The target is a DUF721 domain-containing protein from an unclassified member of the Parcubacteria group, and the sequence used may represent one domain of it. Its binding site runs from the N-terminal loop along a helical stretch where hydrophobic side chains lie among basic ones.

Target sequence: MAWIDINKILKSVKSRPQIKDKLKEQIIKKYLQKKRGIRDIVFRKGTLKIKVESTGLFQELFLNKENFRKEINDYLKEDTVEEVVLKRG

The starting design is a helical minibinder of 89 residues: SEEEEKRNLIRIVEETVREVLRKMPKHPPSPGQLREFMRDLKNLFRHMLSVGILTRREFYRVARREIKKAKMPLIRKAMLDVLREVVNE

Here is the predicted structure of the unmutated complex.
């Protein structure tokens, strides 16, 4: 018989939005670092914000934003990213 | 901001350790229960440290401060031993 249920506390910690979002952000960063001139990646509350280094890549991603979102969610194997926000810079 | 993220995780670490202390039974654990507690606590600390927002030194300072509030000397020492082990990995 367990003296205290630490695993229940761990599950509570894992469920906190700040922790969940940060861990998902780290996974997304690893995926995207292999791809293109994409930087300043931030993920929070279903929204992925990224900065795109060139106008050409920005236009490509903007026109294909839904496919890009689905590509990322396929990598995550879950429907985590609900919206993608692109910034030119 | 990075400062806001750091403050938020500090708060989560503080709340988590306080929850462990609050949920602690009033009676001491058996030797087997103590081993399970230390193993599970180690996993909890590893998870919070793995988020990567706090350095090992910062995590140690925050967690140690709260652990020192434990009333049972045996448990306080066990928790500090776990903390030292985790941050020195």
């Amino acid at each position: 018989m367990a003296w205290i249920d630490i695993n229940k506390i761990l599950k509570s910690v894992k469920s906190r939005p700040q922790i969940k979002d940060k861990l998902k952000e780290q996974i997304i960063k690893k995926y995207l670092q292999k791809k293109r001139g994409i930087r300043d990646i931030v993920f929070r509350k279903g929204t992925l914000k990224i900065k795109v280094e060139s106008t050409g890549l920005f236009q490509e991603l903007f026109l294909n934003k839904e496919n890009f979102r689905k590509e990322i969610n396929d990598y995550l194997k879950e429907d985590t990213v609900e919206e993608v926000v692109l910034k030119r810079g | 901001s990075e400062e806001e993220e750091k403050r938020n995780l500090i708060r989560i670490v503080e709340e988590t350790v306080r929850e462990v202390l609050r949920k602690m039974p009033k009676h001491p654990p058996s030797p087997g229960q103590l081993r399970e507690f230390m193993r599970d606590l180690k996993n909890l600390f590893r998870h919070m440290l793995s988020v990567g927002i706090l350095t090992r030194r910062e995590f140690y300072r925050v967690a140690r401060r709260e652990i020192k509030k434990a009333k049972m000397p045996l448990i306080r020492k066990a928790m500090l031993d776990v903390l030292r082990e985790v941050v020195n990995e």

All structures and binding outcomes described here are computed, not measured. Each round applies changes to the parent, the best binder so far.

Round 1 tests E5Y+P29F. In the starting design, E5 in helix 1 forms a salt bridge with target K22, and the loop residue P29 rests against target W3. Should this pair be adopted, the target is predicted to be held far more weakly. No reliable bound arrangement emerges, so the loss cannot be traced to either change, and the parent is kept.

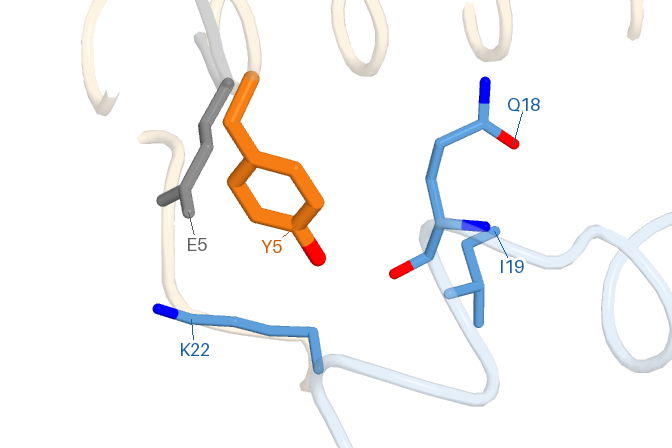
E5Y overlaid on the parent's pose, with the old side chain in gray, the new one in orange and target Q18, I19 and K22 in blue. Only one of the repeated predictions is pictured each time, with dashes for its possible hydrogen bonds; the text goes by what most predictions agree on, which may be fewer bonds.

Round 2 tests E19W+H47D+V51W. Binder E19 contacts target I9, while in helix 2, H47 meets target L10 and K14, and V51 meets target I19, K22 and Q26. The variant behaves in the model as a severely compromised binder and is dropped. The pose shifts: W19 covers target I9, V13 and R16, D47 pairs with target K14, and W51 touches target L23. Binder E15 loses its salt bridge to target R16. The two bulky rings may force a poorer fit despite the new contacts.

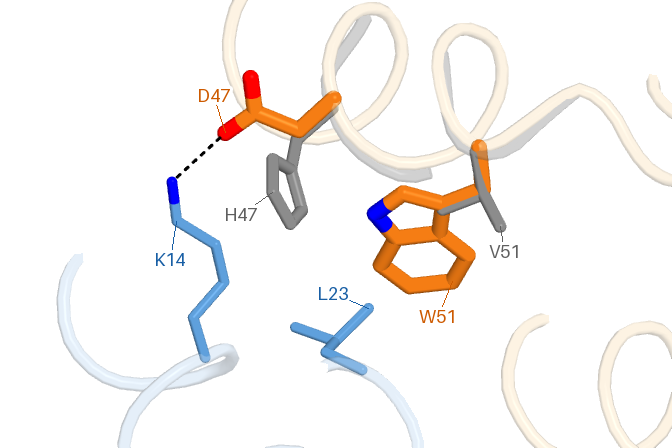
V51W and H47D beside target K14 and L23, with the parent overlaid on the new pose.

Round 3 tests M24Y+F37L. The loop residue M24 touches target W3, and F37 in helix 2 touches target W3, I4 and I6. There is reason to expect that binding becomes neither appreciably stronger nor weaker. Y24 retains target W3, and L37 retains target W3 and I6, which suggests that both positions accept some variation in hydrophobic shape. The parent stays.

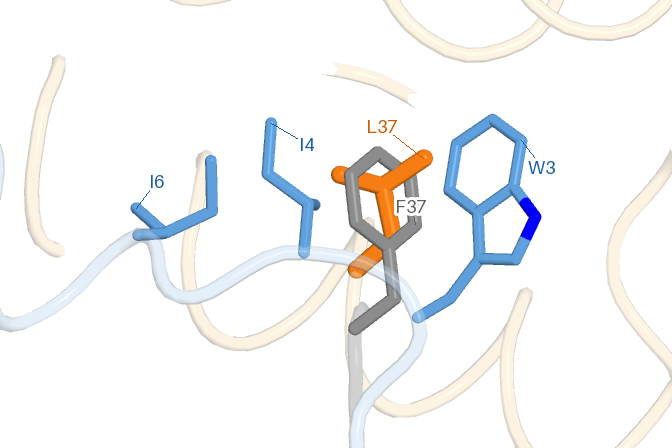
F37L with target W3, I4 and I6.

Round 4 tests E5Y+L9F in helix 1, where E5 pairs with target K22 and L9 only grazes target I19. With these changes, the modelled binder plausibly binds better, and it becomes the parent. Y5 lies against target Q18, K22 and R44, F9 lies against target I19, and both hydrogen-bond to target Q18 through their backbones. Binder E2 gains a salt bridge to target R44, and binder N8 a hydrogen bond to target Q18. The rings probably fill out this end of the interface, though their separate contributions are unknown. E5Y, also present in round 1, is evidently not harmful in every context.

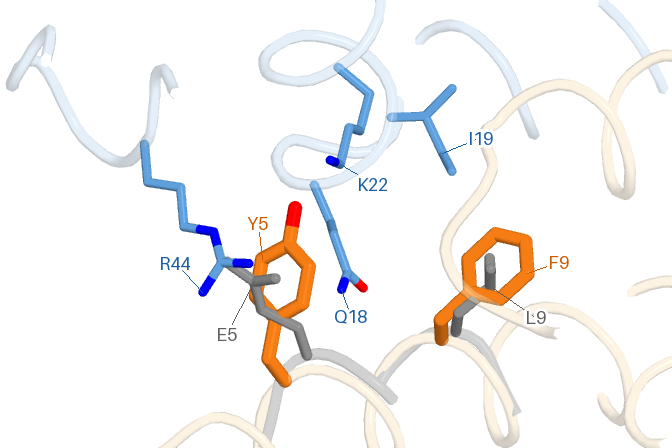
E5Y and L9F among target Q18, I19, K22 and R44, with the parent overlaid on the new pose.

Round 5 tests E19F+I75V. Binder E19 sits against target I9, and I75 in helix 4 against target W3. The variant is predicted to associate far less readily than the parent and is discarded. It cannot be placed on the target with confidence, so contacts offer no explanation.

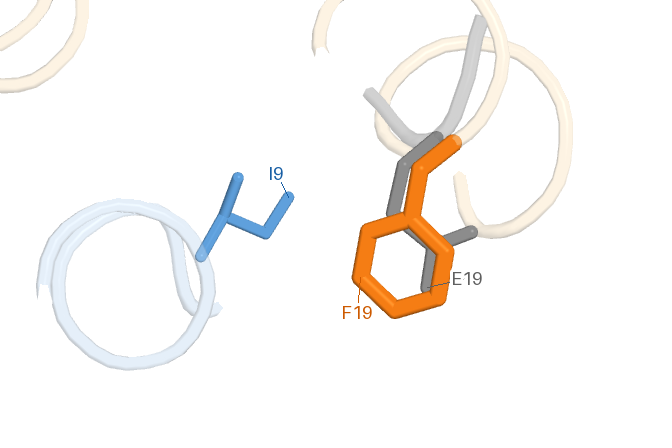
E19F near target I9, overlaid on the parent's pose.

Round 6 tests E2L+P25D. Binder E2 supplies the salt bridge to target R44, and the loop residue P25 contacts target W3. Were these changes adopted, the expected hold on the target would be much weaker, so the parent stands. No dependable pose is found. Removing a charge pair could be responsible, as could placing a carboxylate beside the tryptophan ring.

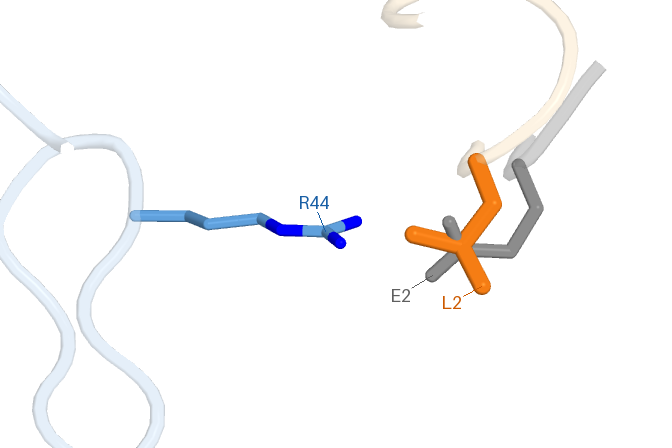
E2L near target R44, overlaid on the parent's pose.

Round 7 tests Y5L+V51D. Binder Y5 contacts target Q18, K22 and R44, and V51 contacts target I19 and K22. The variant is computed to be a much poorer binder and is not retained. L5 now touches target L23, D51 merely brushes target K20, and the polar links made by binder E2, N8 and F9 disappear. Losing the ring, adding charge at a hydrophobic contact, or both may unseat this end of helix 1.

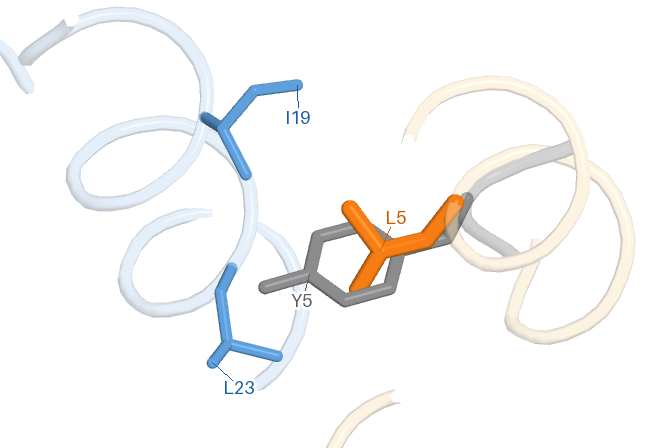
Y5L with target I19 and L23, with the parent overlaid on the new pose.

Round 8 tests N8E+P29V+Q33E. Binder N8 hydrogen-bonds to target Q18, P29 and Q33 flank target W3, and Q33 also bonds to the backbone of target M1. The prediction gives reason to expect weaker binding, and the parent is kept. E8 still bonds to target Q18, and V29 and E33 still touch target W3, but the bond to target M1 is gone, as is that from binder F9 to target Q18. One possible cause is that glutamate lacks the hydrogen-bond donor of the glutamine side chain.

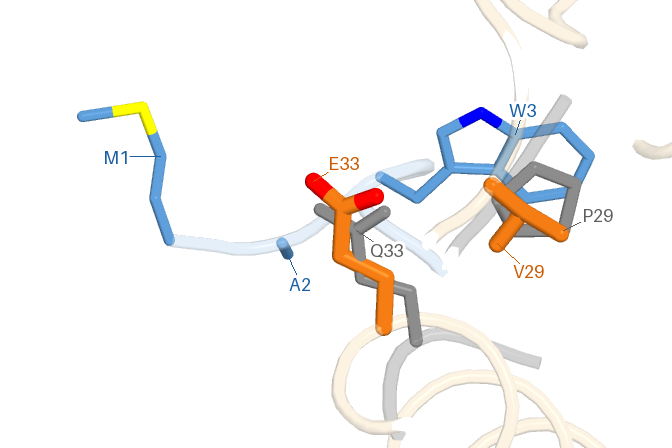
Q33E and P29V with target M1, A2 and W3.

Round 9 tests Y5W+E19S+P25K. Binder Y5 lies against target Q18, K22 and R44, E19 against target I9, and P25 against target W3. The variant is modelled as associating much less readily and is set aside. Without a trustworthy pose the cause is unresolved, although it shares the loss of binder P25 with round 6.

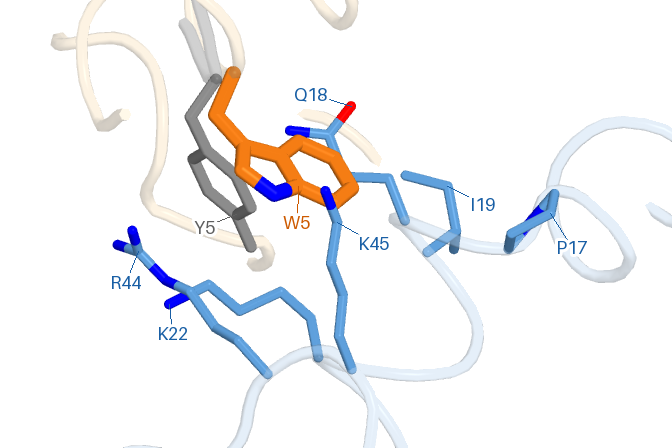
Y5W overlaid on the parent's pose, near target Q18, I19, K22 and R44.

Round 10 tests L44Q+M72Q. L44 in helix 2 contacts target I6 and L10, and the loop residue M72 contacts target W3. With both glutamines in place, predicted binding is far worse, and the parent remains. The model settles on no clear complex. Polar amides are plausibly poor replacements at these two hydrophobic contacts.

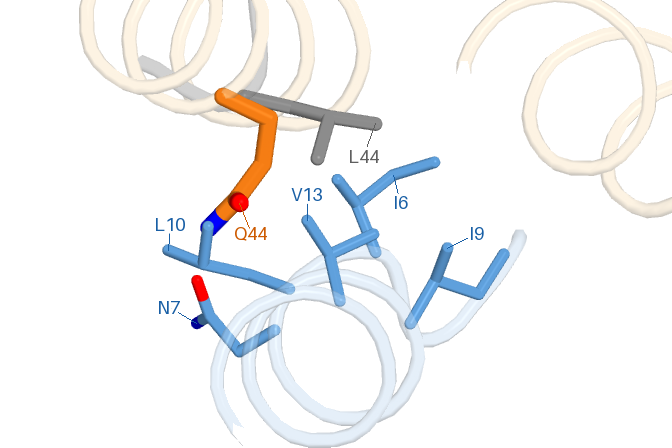
L44Q overlaid on the parent's pose, near target I6, N7, I9, L10 and V13.

Round 11 tests M24I+H47F. Binder M24 touches target W3, and H47 touches target L10 and K14. Should these changes be adopted, the target is expected to be held more tightly, and both are carried forward. I24 keeps the tryptophan contact, while F47 keeps both earlier partners and also reaches target V13, I19 and L23. A nonpolar ring probably suits this largely aliphatic patch better than histidine, though a contribution from I24 cannot be excluded.

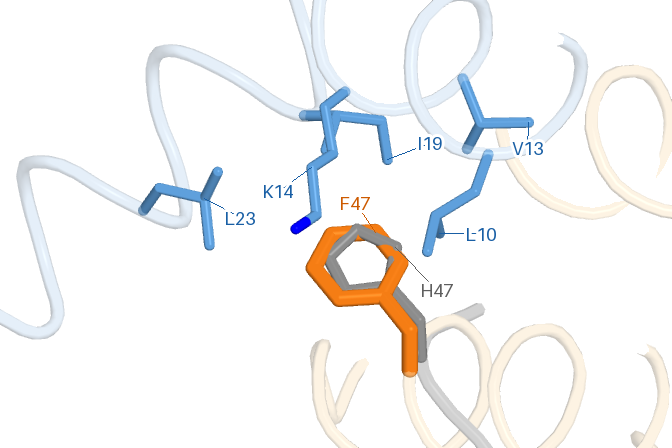
H47F among target L10, V13, K14, I19 and L23.

Round 12 tests P28I+L44Q+F47Y. The loop residue P28 skims target W3, L44 contacts target I6 and L10, and F47 spans the patch just described. The variant behaves computationally as a greatly weakened binder and is rejected. I28 and Q44 keep their predecessors' partners, but Y47 retains only target K14, and binder E2 and N8 lose their polar links. The cost of burying a hydroxyl and an amide may explain this, and L44Q has now accompanied two large losses.

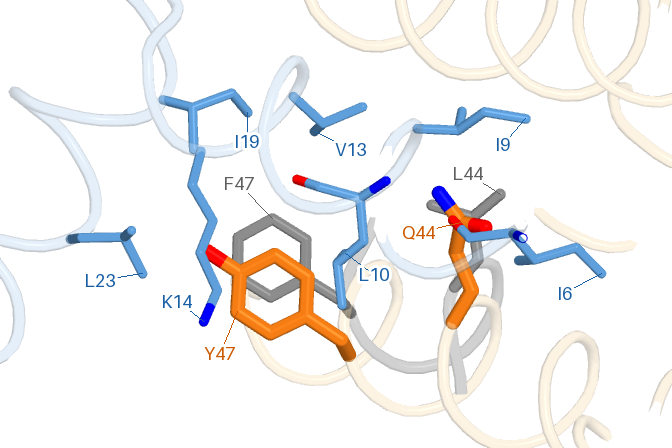
F47Y and L44Q with target I6, L10, V13, K14, I19 and L23.

Round 13 tests T16S+S50H. T16 in helix 1 rests on target V13, and S50 in helix 2 bonds through its backbone to target Q26. The variant is predicted to associate about as readily as the parent, which is kept. S16 only grazes target I9 and V13, but binder I12 picks up target V13, perhaps compensating. H50 preserves the backbone bond, which needs no particular side chain.

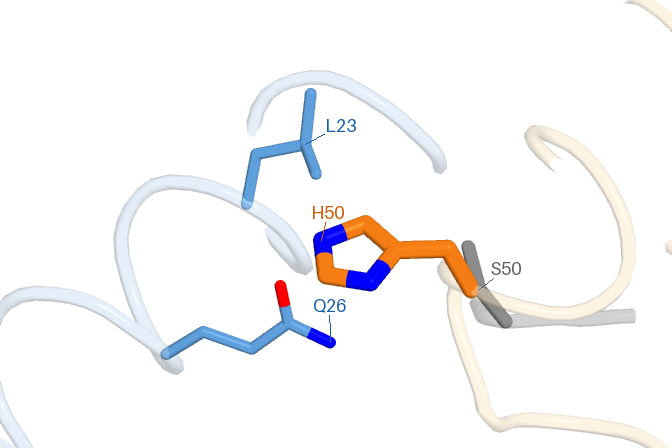
S50H with target L23 and Q26.

Round 14 tests T16W+L41E. Binder T16 contacts target V13, and L41 in helix 2 makes marginal contact with target I6. If adopted, the pair would leave the target far more loosely held, according to the prediction, so the parent is unchanged. No credible pose results. Tryptophan may be too large for the space, or glutamate may disturb the binder's own hydrophobic packing.

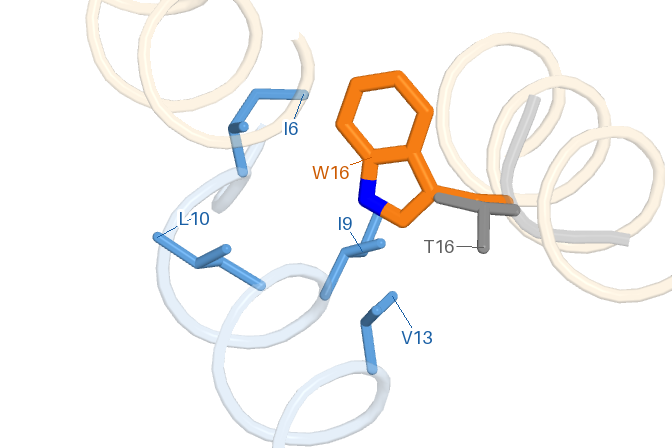
T16W overlaid on the parent's pose, near target I6, I9, L10 and V13.

Round 15 tests V51L+K68R+I75L. Binder V51 contacts target I19 and K22, K68 in helix 3 has no consistent target partner, and I75 contacts target W3. The variant behaves in the model as an improved binder and becomes the parent. Both leucines keep the same partners, and R68 still makes no steady contact. Binder I24 and P25 gain target I4 and binder I53 gains target K22, while losses include the contact of binder F47 with target V13. A subtle improvement in fit is possible, but the contacts do not clearly explain the gain.

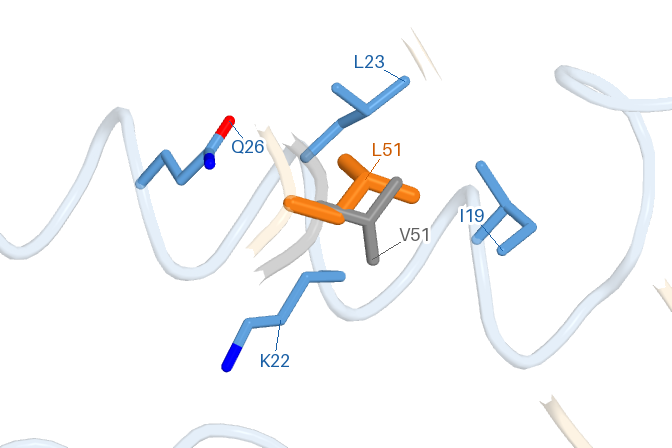
V51L with target I19, K22, L23 and Q26.

Round 16 tests L41P+F47L. Binder L41 lies at the fringe of target I6, and F47 covers target L10, K14, I19 and L23. There is reason to expect much weaker binding, and the parent is retained. No well-defined complex is obtained. Proline probably disrupts helix 2, and leucine may cover the patch less fully than phenylalanine.

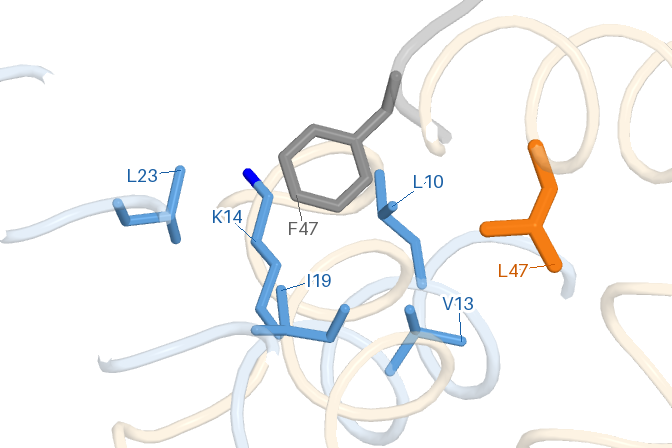
F47L overlaid on the parent's pose, near target L10, V13, K14, I19 and L23.

The best design overall comes from round 15 and carries E5Y+L9F+M24I+H47F+V51L+K68R+I75L. Its interface is modelled with confidence, and it is predicted to bind far better than the starting design.

Final sequence: SEEEYKRNFIRIVEETVREVLRKIPKHPPSPGQLREFMRDLKNLFRFMLSLGILTRREFYRVARREIRKAKMPLLRKAMLDVLREVVNE

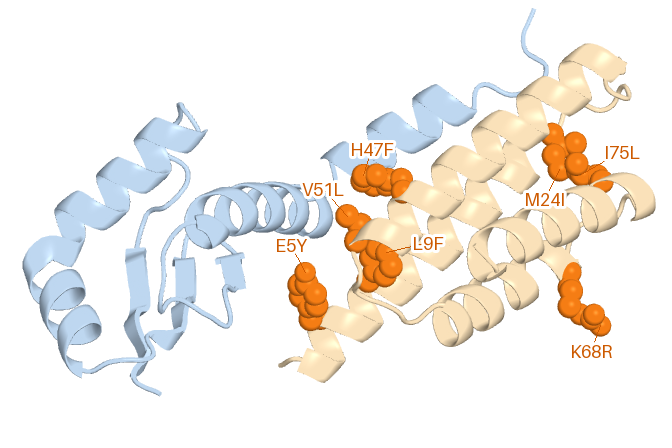
The final complex, with the target in pale blue, the binder in pale orange and side chains that differ from the start as orange spheres.

The predictions favor a hydrophobic binding face that covers three regions of the target. Target W3 is surrounded by binder I24, P25, P29, F37 and L75, with nearby hydrogen bonds from binder Q33 and the H27 backbone. The helical surface from target I6 to L23 is best matched by nonpolar side chains on helix 2: leucine at binder positions 44 and 51, and phenylalanine at 47. Around target Q18 and I19, the favored combination is aromatic Y5 and F9 on the binder, with N8 as a hydrogen-bonding partner. The acidic binder residues E2 and E15 complement target R44 and R16.

Binder positions 16, 24, 37 and 50 appear to tolerate some variation. The predictions disfavor variants that add polar or charged groups at positions 25, 44, 47 or 51, large aromatics at 16 or 19, or charge or proline at 41. Because every change was tested alongside others, these preferences are inferences from combinations. Together they favor close nonpolar packing that leaves the surrounding salt bridges and the binder's helices intact.